# Changing an antibody Fv against SdhE, variant by variant

The target is the FAD assembly factor SdhE from Suttonella.

Target sequence: MNPRLKWLCRRGMKELDLLMESYLQQDYPQASKARQVAFEKLLGYQDPLILDLLFGRERDADAEVQALIDILHDYQVAKAGE

Starting Fv (heavy chain H: and light chain L:, each numbered sequentially): VH: QVQLVQSGAEVKKPGSSVKVSCKASGGSISSHRISWVRQAPGQGLEWMGWIFPAAGTTNYAQKFQGRVIITADESSNTAYMELNSLKSEDTAVYYCAKINAKLPMEGFHLVELYLDIWGQGTMVTVSS VL: DIVLTQTPLSLPVSLGDQASISCRSSQSLLQSNGGDLFHWYLQKPGQSPKLLIYKVSDRFSGVPDRFSGSGSGTDFTLKISRVEAEDLGVYFCSQVGKKLRITFGAGTKLELK

Folding the sequences together gives this model.
Amino acid sequence: MNPRLKWLCRRGMKELDLLMESYLQQDYPQASKARQVAFEKLLGYQDPLILDLLFGRERDADAEVQALIDILHDYQVAKAGE
Amino acid sequence: QVQLVQSGAEVKKPGSSVKVSCKASGGSISSHRISWVRQAPGQGLEWMGWIFPAAGTTNYAQKFQGRVIITADESSNTAYMELNSLKSEDTAVYYCAKINAKLPMEGFHLVELYLDIWGQGTMVTVSS
Amino acid sequence: DIVLTQTPLSLPVSLGDQASISCRSSQSLLQSNGGDLFHWYLQKPGQSPKLLIYKVSDRFSGVPDRFSGSGSGTDFTLKISRVEAEDLGVYFCSQVGKKLRITFGAGTKLELK
């Protein structure tokens, strides 16, 4: 696990921290290079934008970033089924 | 608003395969779980499985595991359901439907999950 | 997998009647967040199914207030206070379960006497 990426996942909001760390731990190692680059780009966004994307108030023009938002959204959807 | 338009009716022989398409408009297929549900004549609804294209994941009902393949082509905004080793009892209308998954603004844990948009259905007839 | 049992399977009515349809789940559907992922769909003749009631009791957009849903856990009910001609068709209960697997009841055909 990349220590720099782990540090960047700590946003100071428990819900975002959990989502970002879950992706970094579960999916990032097997992700394509394009998706890894998109995740690093997403980590550079400010939290209000990330929340707007997660709640569907905004969509990102970068298809790889939007795919990641959809995956992170789905982590919470999947929990509803548990 | 997303709309789902399915391919036309098919007549197949036992032992063959069928591949039904489901083309989305008004939104990207990759952002949604696309489910397949069938209905034999005079019978109820039977869930077959879904695909979530953004993650490349699928889930199949146990009854269809090993016979059904659900795929998506993001470039054509189309989902596909392929059913192999057809039998006469596979004669049915096959629907694709979009799963609506909604997080309310006040909480990450309150999710609305239901099938909100359905395709028009594709009749598949399996006869010798 | 969760089994949904609908009763009755056929419900003959006259227009203006009250109608009541039951759905029983083989396991409790009550989630830790206090809700149930339990829904009702209506399939009118020759049409695809359409969502009628979601989360047990919430009417979908455009659904008249003569439709009401109730229940919790294992026992759920759909009621129509005054049946109209456009209400005829097959009603399916449905649930979304573990790993987002979906099941349906066998259906209740609402039809004229």

All structures and effects on binding were computed, and none was measured by experiment.

## Variant 1: H:L103F and H:L113V

The first template, meaning the best design so far, was the starting Fv. It could not be placed reliably on the target, so the CDR-H3 residues H:Leu103 and H:Leu113 had no known partners. With H:L103F and H:L113V, the binder was predicted to grip the target worse. Its position remained uncertain, leaving no contacts to explain why, and both changes were dropped.

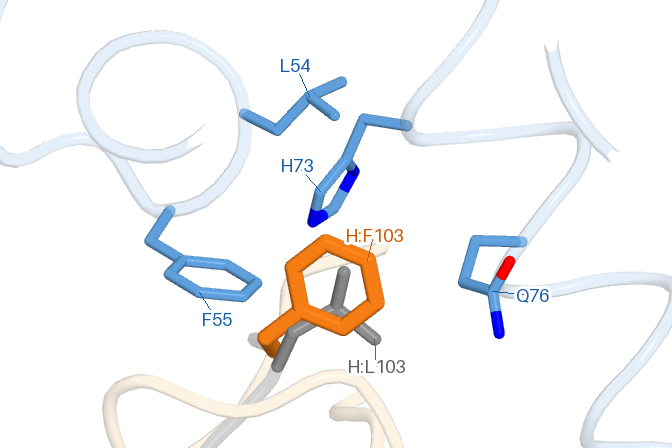
H:L103F near target Leu54, Phe55, His73 and Gln76, with the old side chain gray, the new one orange and target residues blue. Here and below, any dashes link polar atoms that lie close in one sampled model; a bond that most other predictions lack is treated as absent in the text.

## Variant 2: H:M105E and L:Q31H

H:Met105 in CDR-H3 and L:Gln31 in CDR-L1 likewise had no known partners. The binder with H:M105E and L:Q31H was predicted to outbind the template and replaced it. It now had a credible placement, with H:Glu105 grazing target Phe55 and L:His31 grazing target Ala80 and Glu82. Such light contacts did not reveal which change helped.

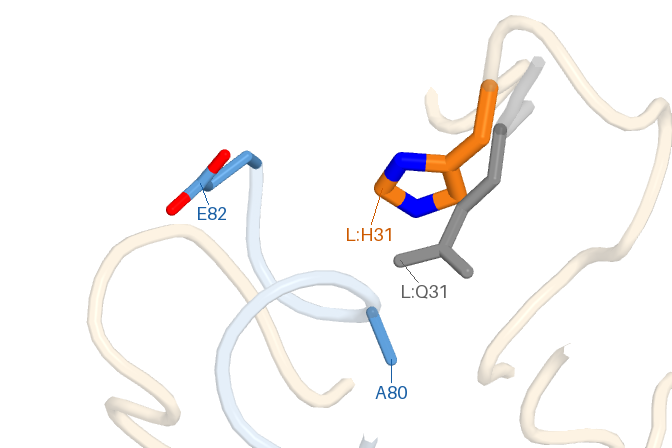
L:Q31H beside target Ala80 and Glu82.

## Variant 3: H:P104G

H:Pro104 in CDR-H3 only brushed target Phe55. H:P104G was evaluated for its effect on binding, and the computed call was strongly favorable, making this the template.

Glycine touched Phe55 just as lightly, but H:Ser31, H:Ala54 and H:Leu103 gained packing against target Asp70, Ile71 and Val77, respectively, while some other contacts lapsed. Proline restricts the backbone, so removing it may have let the loop settle better.

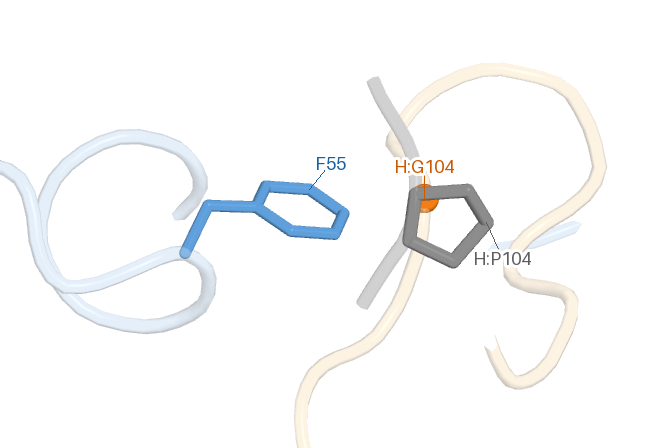
H:P104G beside target Phe55.

## Variant 4: H:L103F and L:N33Y

H:Leu103 lay against target Phe55, His73, Gln76 and Val77, while L:Asn33 in CDR-L1 skimmed target Ala80. In the model, the variant with H:L103F and L:N33Y looked like a far worse binder than the template, and it was discarded.

H:Phe103 lost Val77, L:Tyr33 added no packing, and H:Phe108 lost target Leu54. H:L103F had now appeared in two poorer variants, suggesting that a rigid ring fitted less well than leucine, although it was never tested alone.

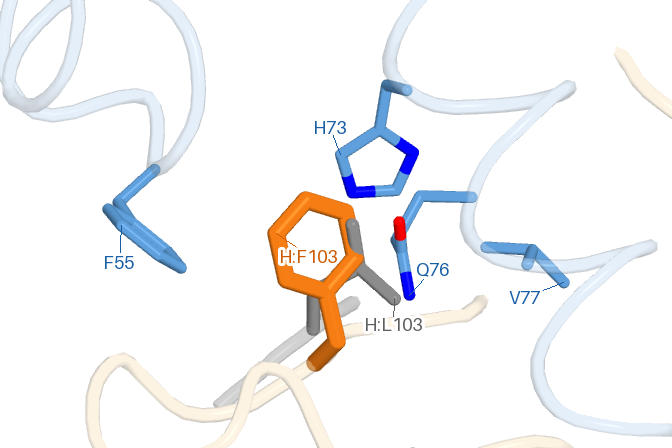
H:L103F with target Phe55, His73, Gln76 and Val77.

## Variant 5: H:A101I and H:F108L

In CDR-H3, H:Ala101 touched target Val77. H:Phe108 packed against target Met13, Glu15, Leu16, Leu51, Leu54, Phe55 and Gln76, and its backbone hydrogen-bonded to Gln76. The predicted effect of H:A101I and H:F108L on binding was severely detrimental, so the template stayed.

H:Ile101 added target His73, but H:Leu108 kept only Glu15, Phe55 and Gln76. Leucine probably underfilled this largely hydrophobic pocket, though the bulkier isoleucine may have shared the blame.

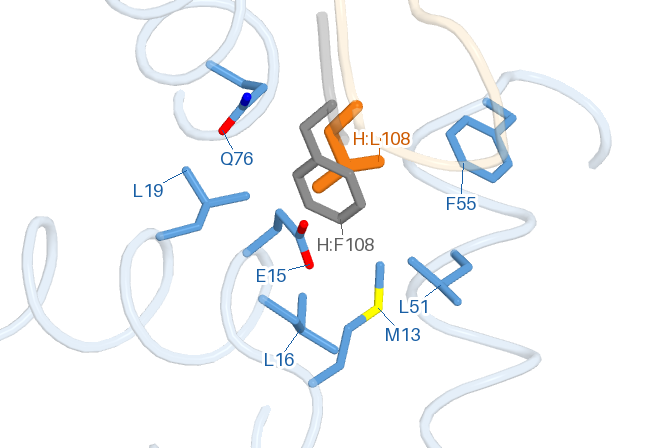
H:F108L among target Met13, Glu15, Leu16, Leu19, Leu51, Phe55 and Gln76.

## Variant 6: H:G104S and H:L110V

H:Gly104 grazed target Phe55, and H:Leu110, also in CDR-H3, rested on target Val77. Together, H:G104S and H:L110V strengthened predicted binding, and this variant became the template.

H:Ser104 still only grazed Phe55, whereas H:Val110 met both Val77 and target Ala80. L:Leu37 also gained Ala80, and H:Ser31 hydrogen-bonded to target Arg59, although the packing gained in variant 3 was lost. Compact valine may have allowed a closer fit near the target's C-terminus, but serine could also have helped by steadying the loop.

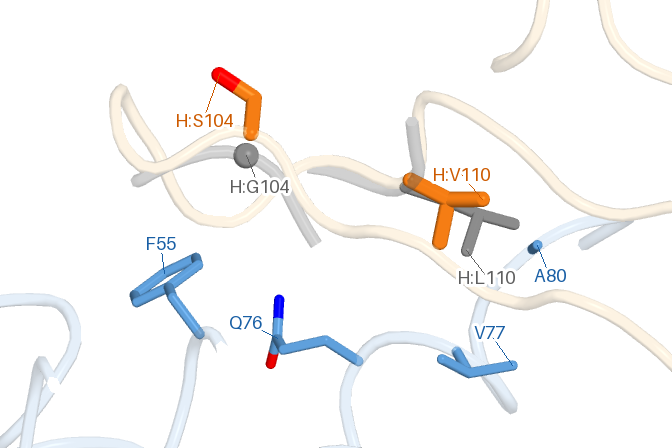
H:L110V and H:G104S with target Phe55, Gln76, Val77 and Ala80.

## Variant 7: H:P53A and H:F108W

H:Pro53 in CDR-H2 had no lasting target contact, while the pocket around H:Phe108 now included target Leu19. With H:P53A and H:F108W, the binder was expected to hold the target less well, and neither change was kept.

H:Ala53 remained out of contact and H:Trp108 retained every pocket partner, but the light chain lost contacts with target Ala78, Ala80 and Gly81. Either the larger ring or a loosened CDR-H2 could have disturbed the fit.

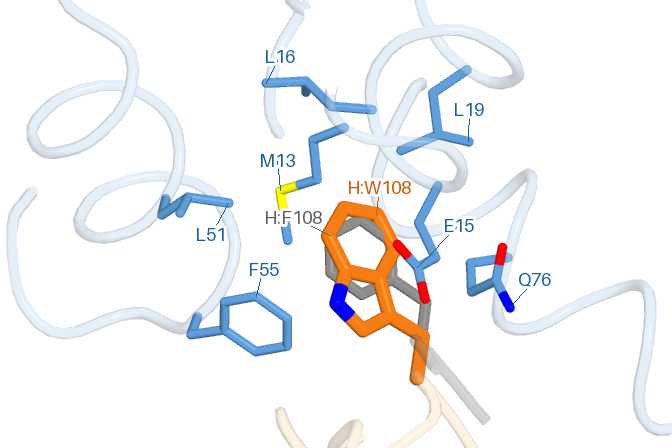
H:F108W among target Met13, Glu15, Leu16, Leu19, Leu51, Phe55 and Gln76.

## Variant 8: H:F52W and H:A55L

In CDR-H2, H:Phe52 lay against target Asp70 and Asp74, and H:Ala55 brushed target Ile71. The binder with H:F52W and H:A55L underperformed the template in the prediction and was set aside.

H:Trp52 exchanged Asp70 for target Val77 and Ala78, and H:Leu55 reached target Asp74 and Tyr75. H:Ser31 lost its hydrogen bonds to target Arg59 and Asp70. The added bulk seemed to displace the binder along this helix, buying packing at the expense of polar bonds.

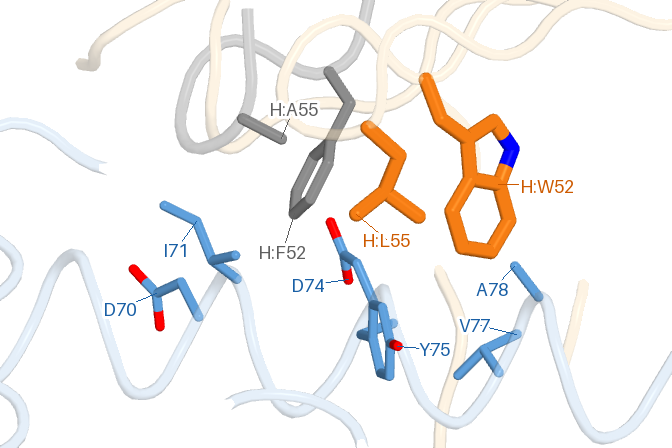
H:F52W and H:A55L with target Asp70, Ile71, Asp74, Tyr75, Val77 and Ala78.

## Variant 9: H:G107E and H:F108W

H:Gly107 in CDR-H3 skimmed target Glu15, next to H:Phe108 in its pocket. When H:G107E and H:F108W were evaluated, the computed call on binding was neutral, and the template stood.

H:Glu107 made no steady contact. H:Trp108 kept the backbone bond to target Gln76 and all its packing except against that residue. The pocket apparently could accommodate tryptophan, which cast some suspicion on H:P53A in variant 7.

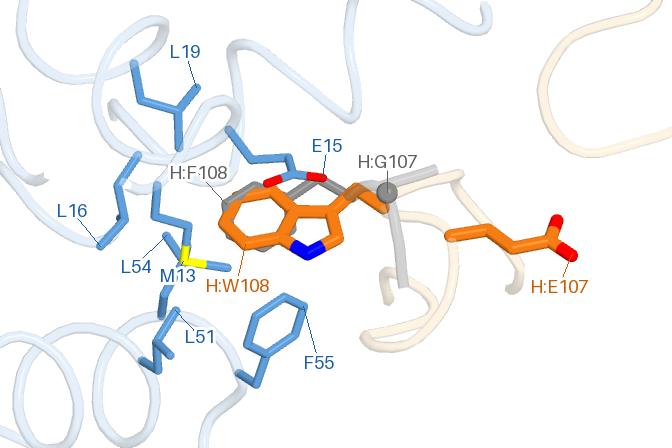
H:F108W and H:G107E with target Met13, Glu15, Leu16, Leu19, Leu51, Leu54 and Phe55.

## Variant 10: H:A55L

Here H:Ala55, at the edge of target Ile71, was changed alone. The modelled H:A55L variant looked like neither a better nor a worse binder than the template, and it was not adopted.

Leucine packed on Ile71 and CDR-L3 gained contacts with target Gly81, but losses elsewhere, including the bond from H:Ser31 to target Arg59, may have offset this. The result pointed to H:F52W, alone or in combination, as the likelier problem in variant 8.

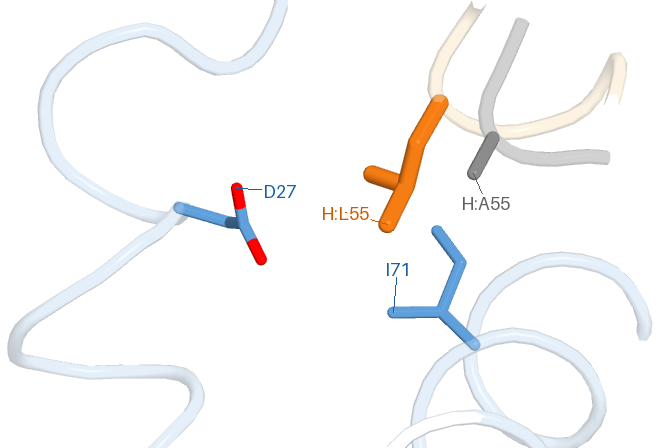
H:A55L with target Asp27 and Ile71.

## Variant 11: H:S104I and L:V96P

H:Ser104 lightly touched target Phe55, and L:Val96 in CDR-L3 had no regular partner. The computed effect of H:S104I and L:V96P on binding was detrimental, and both were dropped.

Neither new residue gained a contact. L:Lys98 lost its backbone hydrogen bond with target Gly81, L:Leu100 lost target Val77, and H:Phe108 lost target Leu16. Proline and branched isoleucine both limit backbone freedom, so either could have distorted its loop.

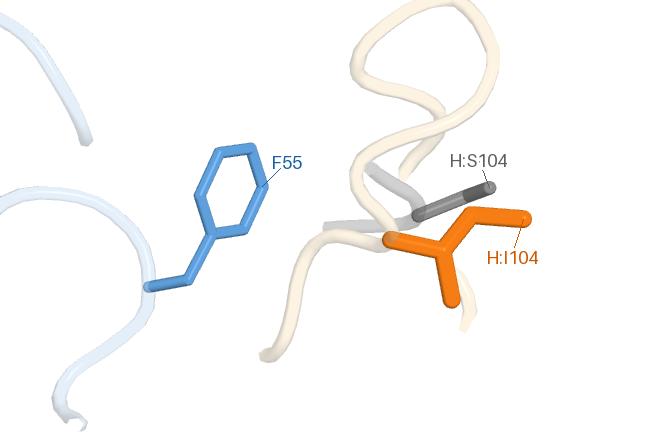
H:S104I beside target Phe55.

## Variant 12: H:S31I

H:Ser31 in CDR-H1 hydrogen-bonded to target Arg59 and Asp70. H:S31I greatly weakened predicted binding and was rejected.

Isoleucine packed on Asp70 but had no hydroxyl to form either bond, and H:Arg33 lost its salt bridge with target Asp74. A bulky hydrocarbon was probably a poor match for this charged patch.

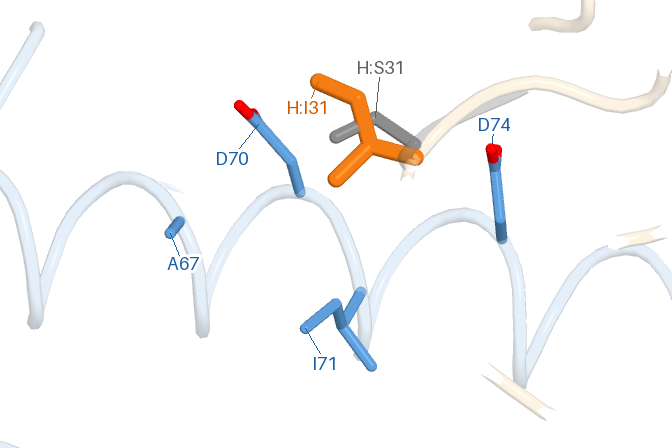
H:S31I with target Ala67, Asp70, Ile71 and Asp74, the old binder overlaid on the new pose.

## Variant 13: H:G107W and L:L100M

H:Gly107 brushed target Glu15, and L:Leu100 in CDR-L3 covered target Val77 and Ala78. With H:G107W and L:L100M, the binder's predicted grip was weaker, so the template was retained.

H:Trp107 found no steady partner, L:Met100 lost Ala78, and H:Phe108 lost target Leu16. Methionine may have covered the helix less well than leucine, or tryptophan may have nudged its neighbor in the pocket.

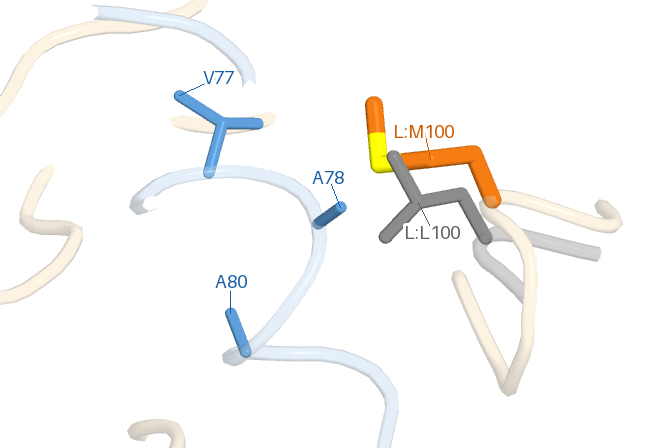
L:L100M with target Val77, Ala78 and Ala80.

## Variant 14: H:S31T

This change added a methyl group to H:Ser31 while keeping the hydroxyl that bonded to target Arg59 and Asp70. The binder with H:S31T was predicted to fall short of the template and was discarded.

Threonine packed on Asp70 without forming either bond. The binder shifted, and H:Phe108 lost target Leu16 and Leu19. Together with H:S31I, this suggested that the site needed a small, unbranched side chain as well as a hydroxyl.

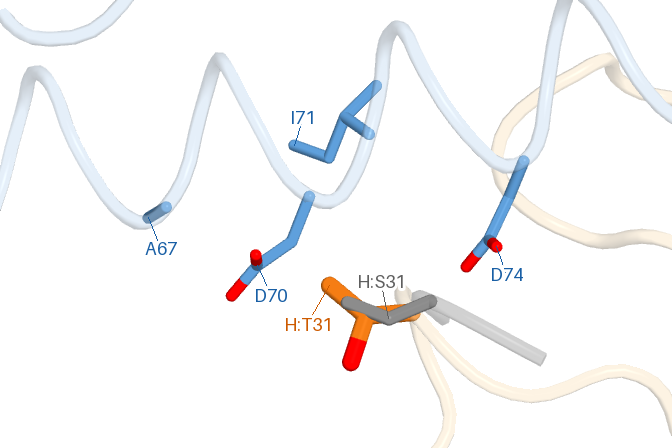
H:S31T with target Ala67, Asp70, Ile71 and Asp74, the old binder overlaid on the new pose.

## Variant 15: H:S30T

Next door in CDR-H1, H:Ser30 only skimmed target Asp70. The computed verdict on binding for H:S30T was neutral, leaving the template in place. Threonine made the same faint contact and nothing else changed, so this peripheral position apparently had room for the methyl.

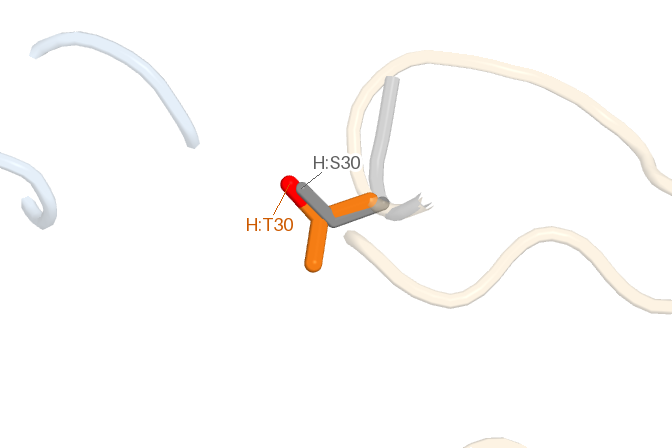
H:S30T, with no target residue close enough to be drawn.

## Variant 16: H:L113F

H:Leu113 in CDR-H3 rested on target Val77. The H:L113F variant looked like a much worse binder than the template in the model and was not kept.

Phenylalanine still met Val77, and CDR-L3 gained contacts with target Gly81, but H:Ser31 lost both hydrogen bonds and H:Phe108 lost target Leu16. With several binder residues already crowded around Val77, the ring may have pushed the interface out of alignment.

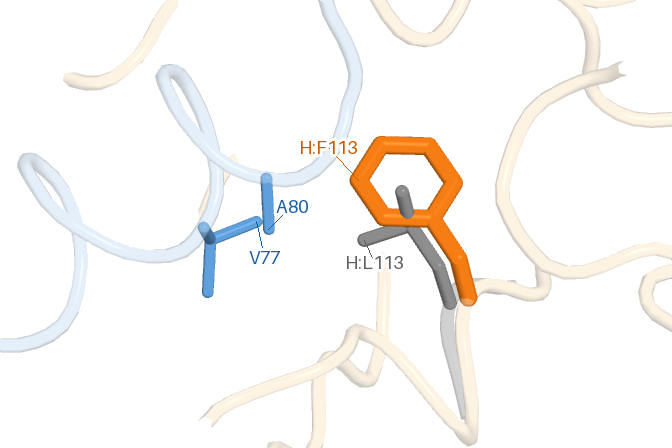
H:L113F with target Val77 and Ala80.

## Variant 17: H:S28T and H:A101T

H:Ser28 in CDR-H1 grazed target Arg59, and H:Ala101 touched target Val77. The predicted effect of H:S28T and H:A101T on binding was neutral, and the template stayed.

H:Thr28 still only grazed Arg59. H:Thr101 kept Val77 and hydrogen-bonded to target His73, while L:Leu100 lost target Ala78. The gain and loss may have cancelled.

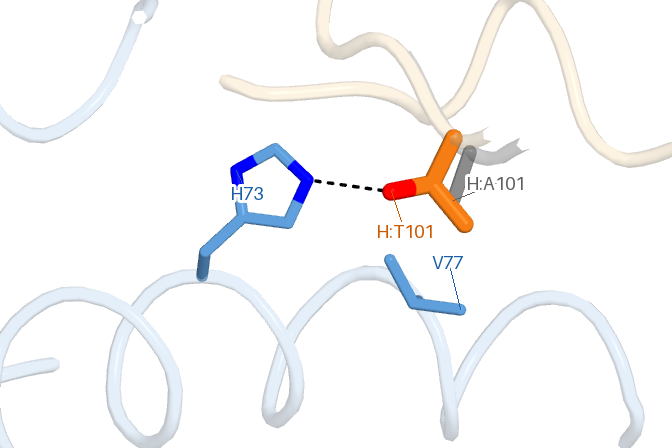
H:A101T with target His73 and Val77.

## What this target wants from a binder

The best design was variant 6, which differed from the start by H:P104S, H:M105E, H:L110V and L:Q31H. It had a confidently modelled interface and far better predicted binding than the start.

Final sequences: VH: QVQLVQSGAEVKKPGSSVKVSCKASGGSISSHRISWVRQAPGQGLEWMGWIFPAAGTTNYAQKFQGRVIITADESSNTAYMELNSLKSEDTAVYYCAKINAKLSEEGFHVVELYLDIWGQGTMVTVSS VL: DIVLTQTPLSLPVSLGDQASISCRSSQSLLHSNGGDLFHWYLQKPGQSPKLLIYKVSDRFSGVPDRFSGSGSGTDFTLKISRVEAEDLGVYFCSQVGKKLRITFGAGTKLELK

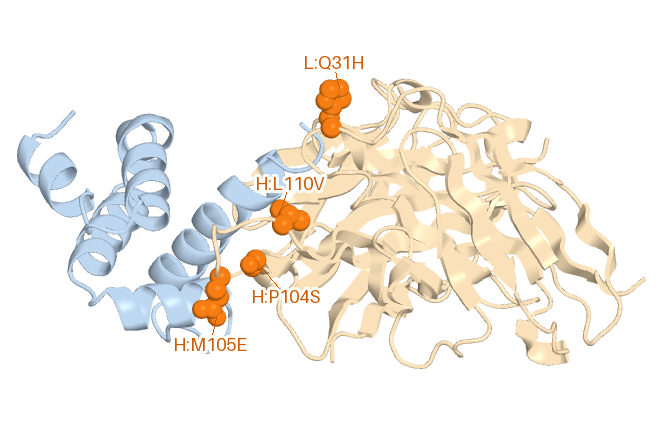
The final complex, with the target pale blue, the binder pale orange and side chains that differ from the start as orange spheres.

The predictions favored an aromatic anchor at H:108, in the pocket lined by target Met13, Leu16, Leu19, Leu51, Leu54 and Phe55. Phenylalanine served, tryptophan showed no advantage, and leucine appeared too small. Nearby, H:Leu103 packed on target Phe55, His73 and Gln76, and H:Glu105 formed a salt bridge with target Arg57. Glycine or serine at H:104 appeared to suit this loop best.

Around target Val77, Ala78 and Ala80, the models favored modest aliphatic side chains: H:Ala101, H:Val110, H:Leu113, L:Leu37 and L:Leu100. The backbone of L:Lys98 bonded to target Gly81 just beyond them.

The charged patch was best matched by H:Ser31 bonding to target Arg59 and Asp70, and H:Arg33 pairing with target Asp74. H:Phe52 packed alongside, and the backbone of H:Ala54 bonded to target Arg35.

The predictions argued against branching at H:31, proline at H:104 and phenylalanine at H:113, and less certainly against larger rings at H:52 and H:103. Extra contacts from a bigger side chain tended to bring no predicted benefit when they cost established ones elsewhere.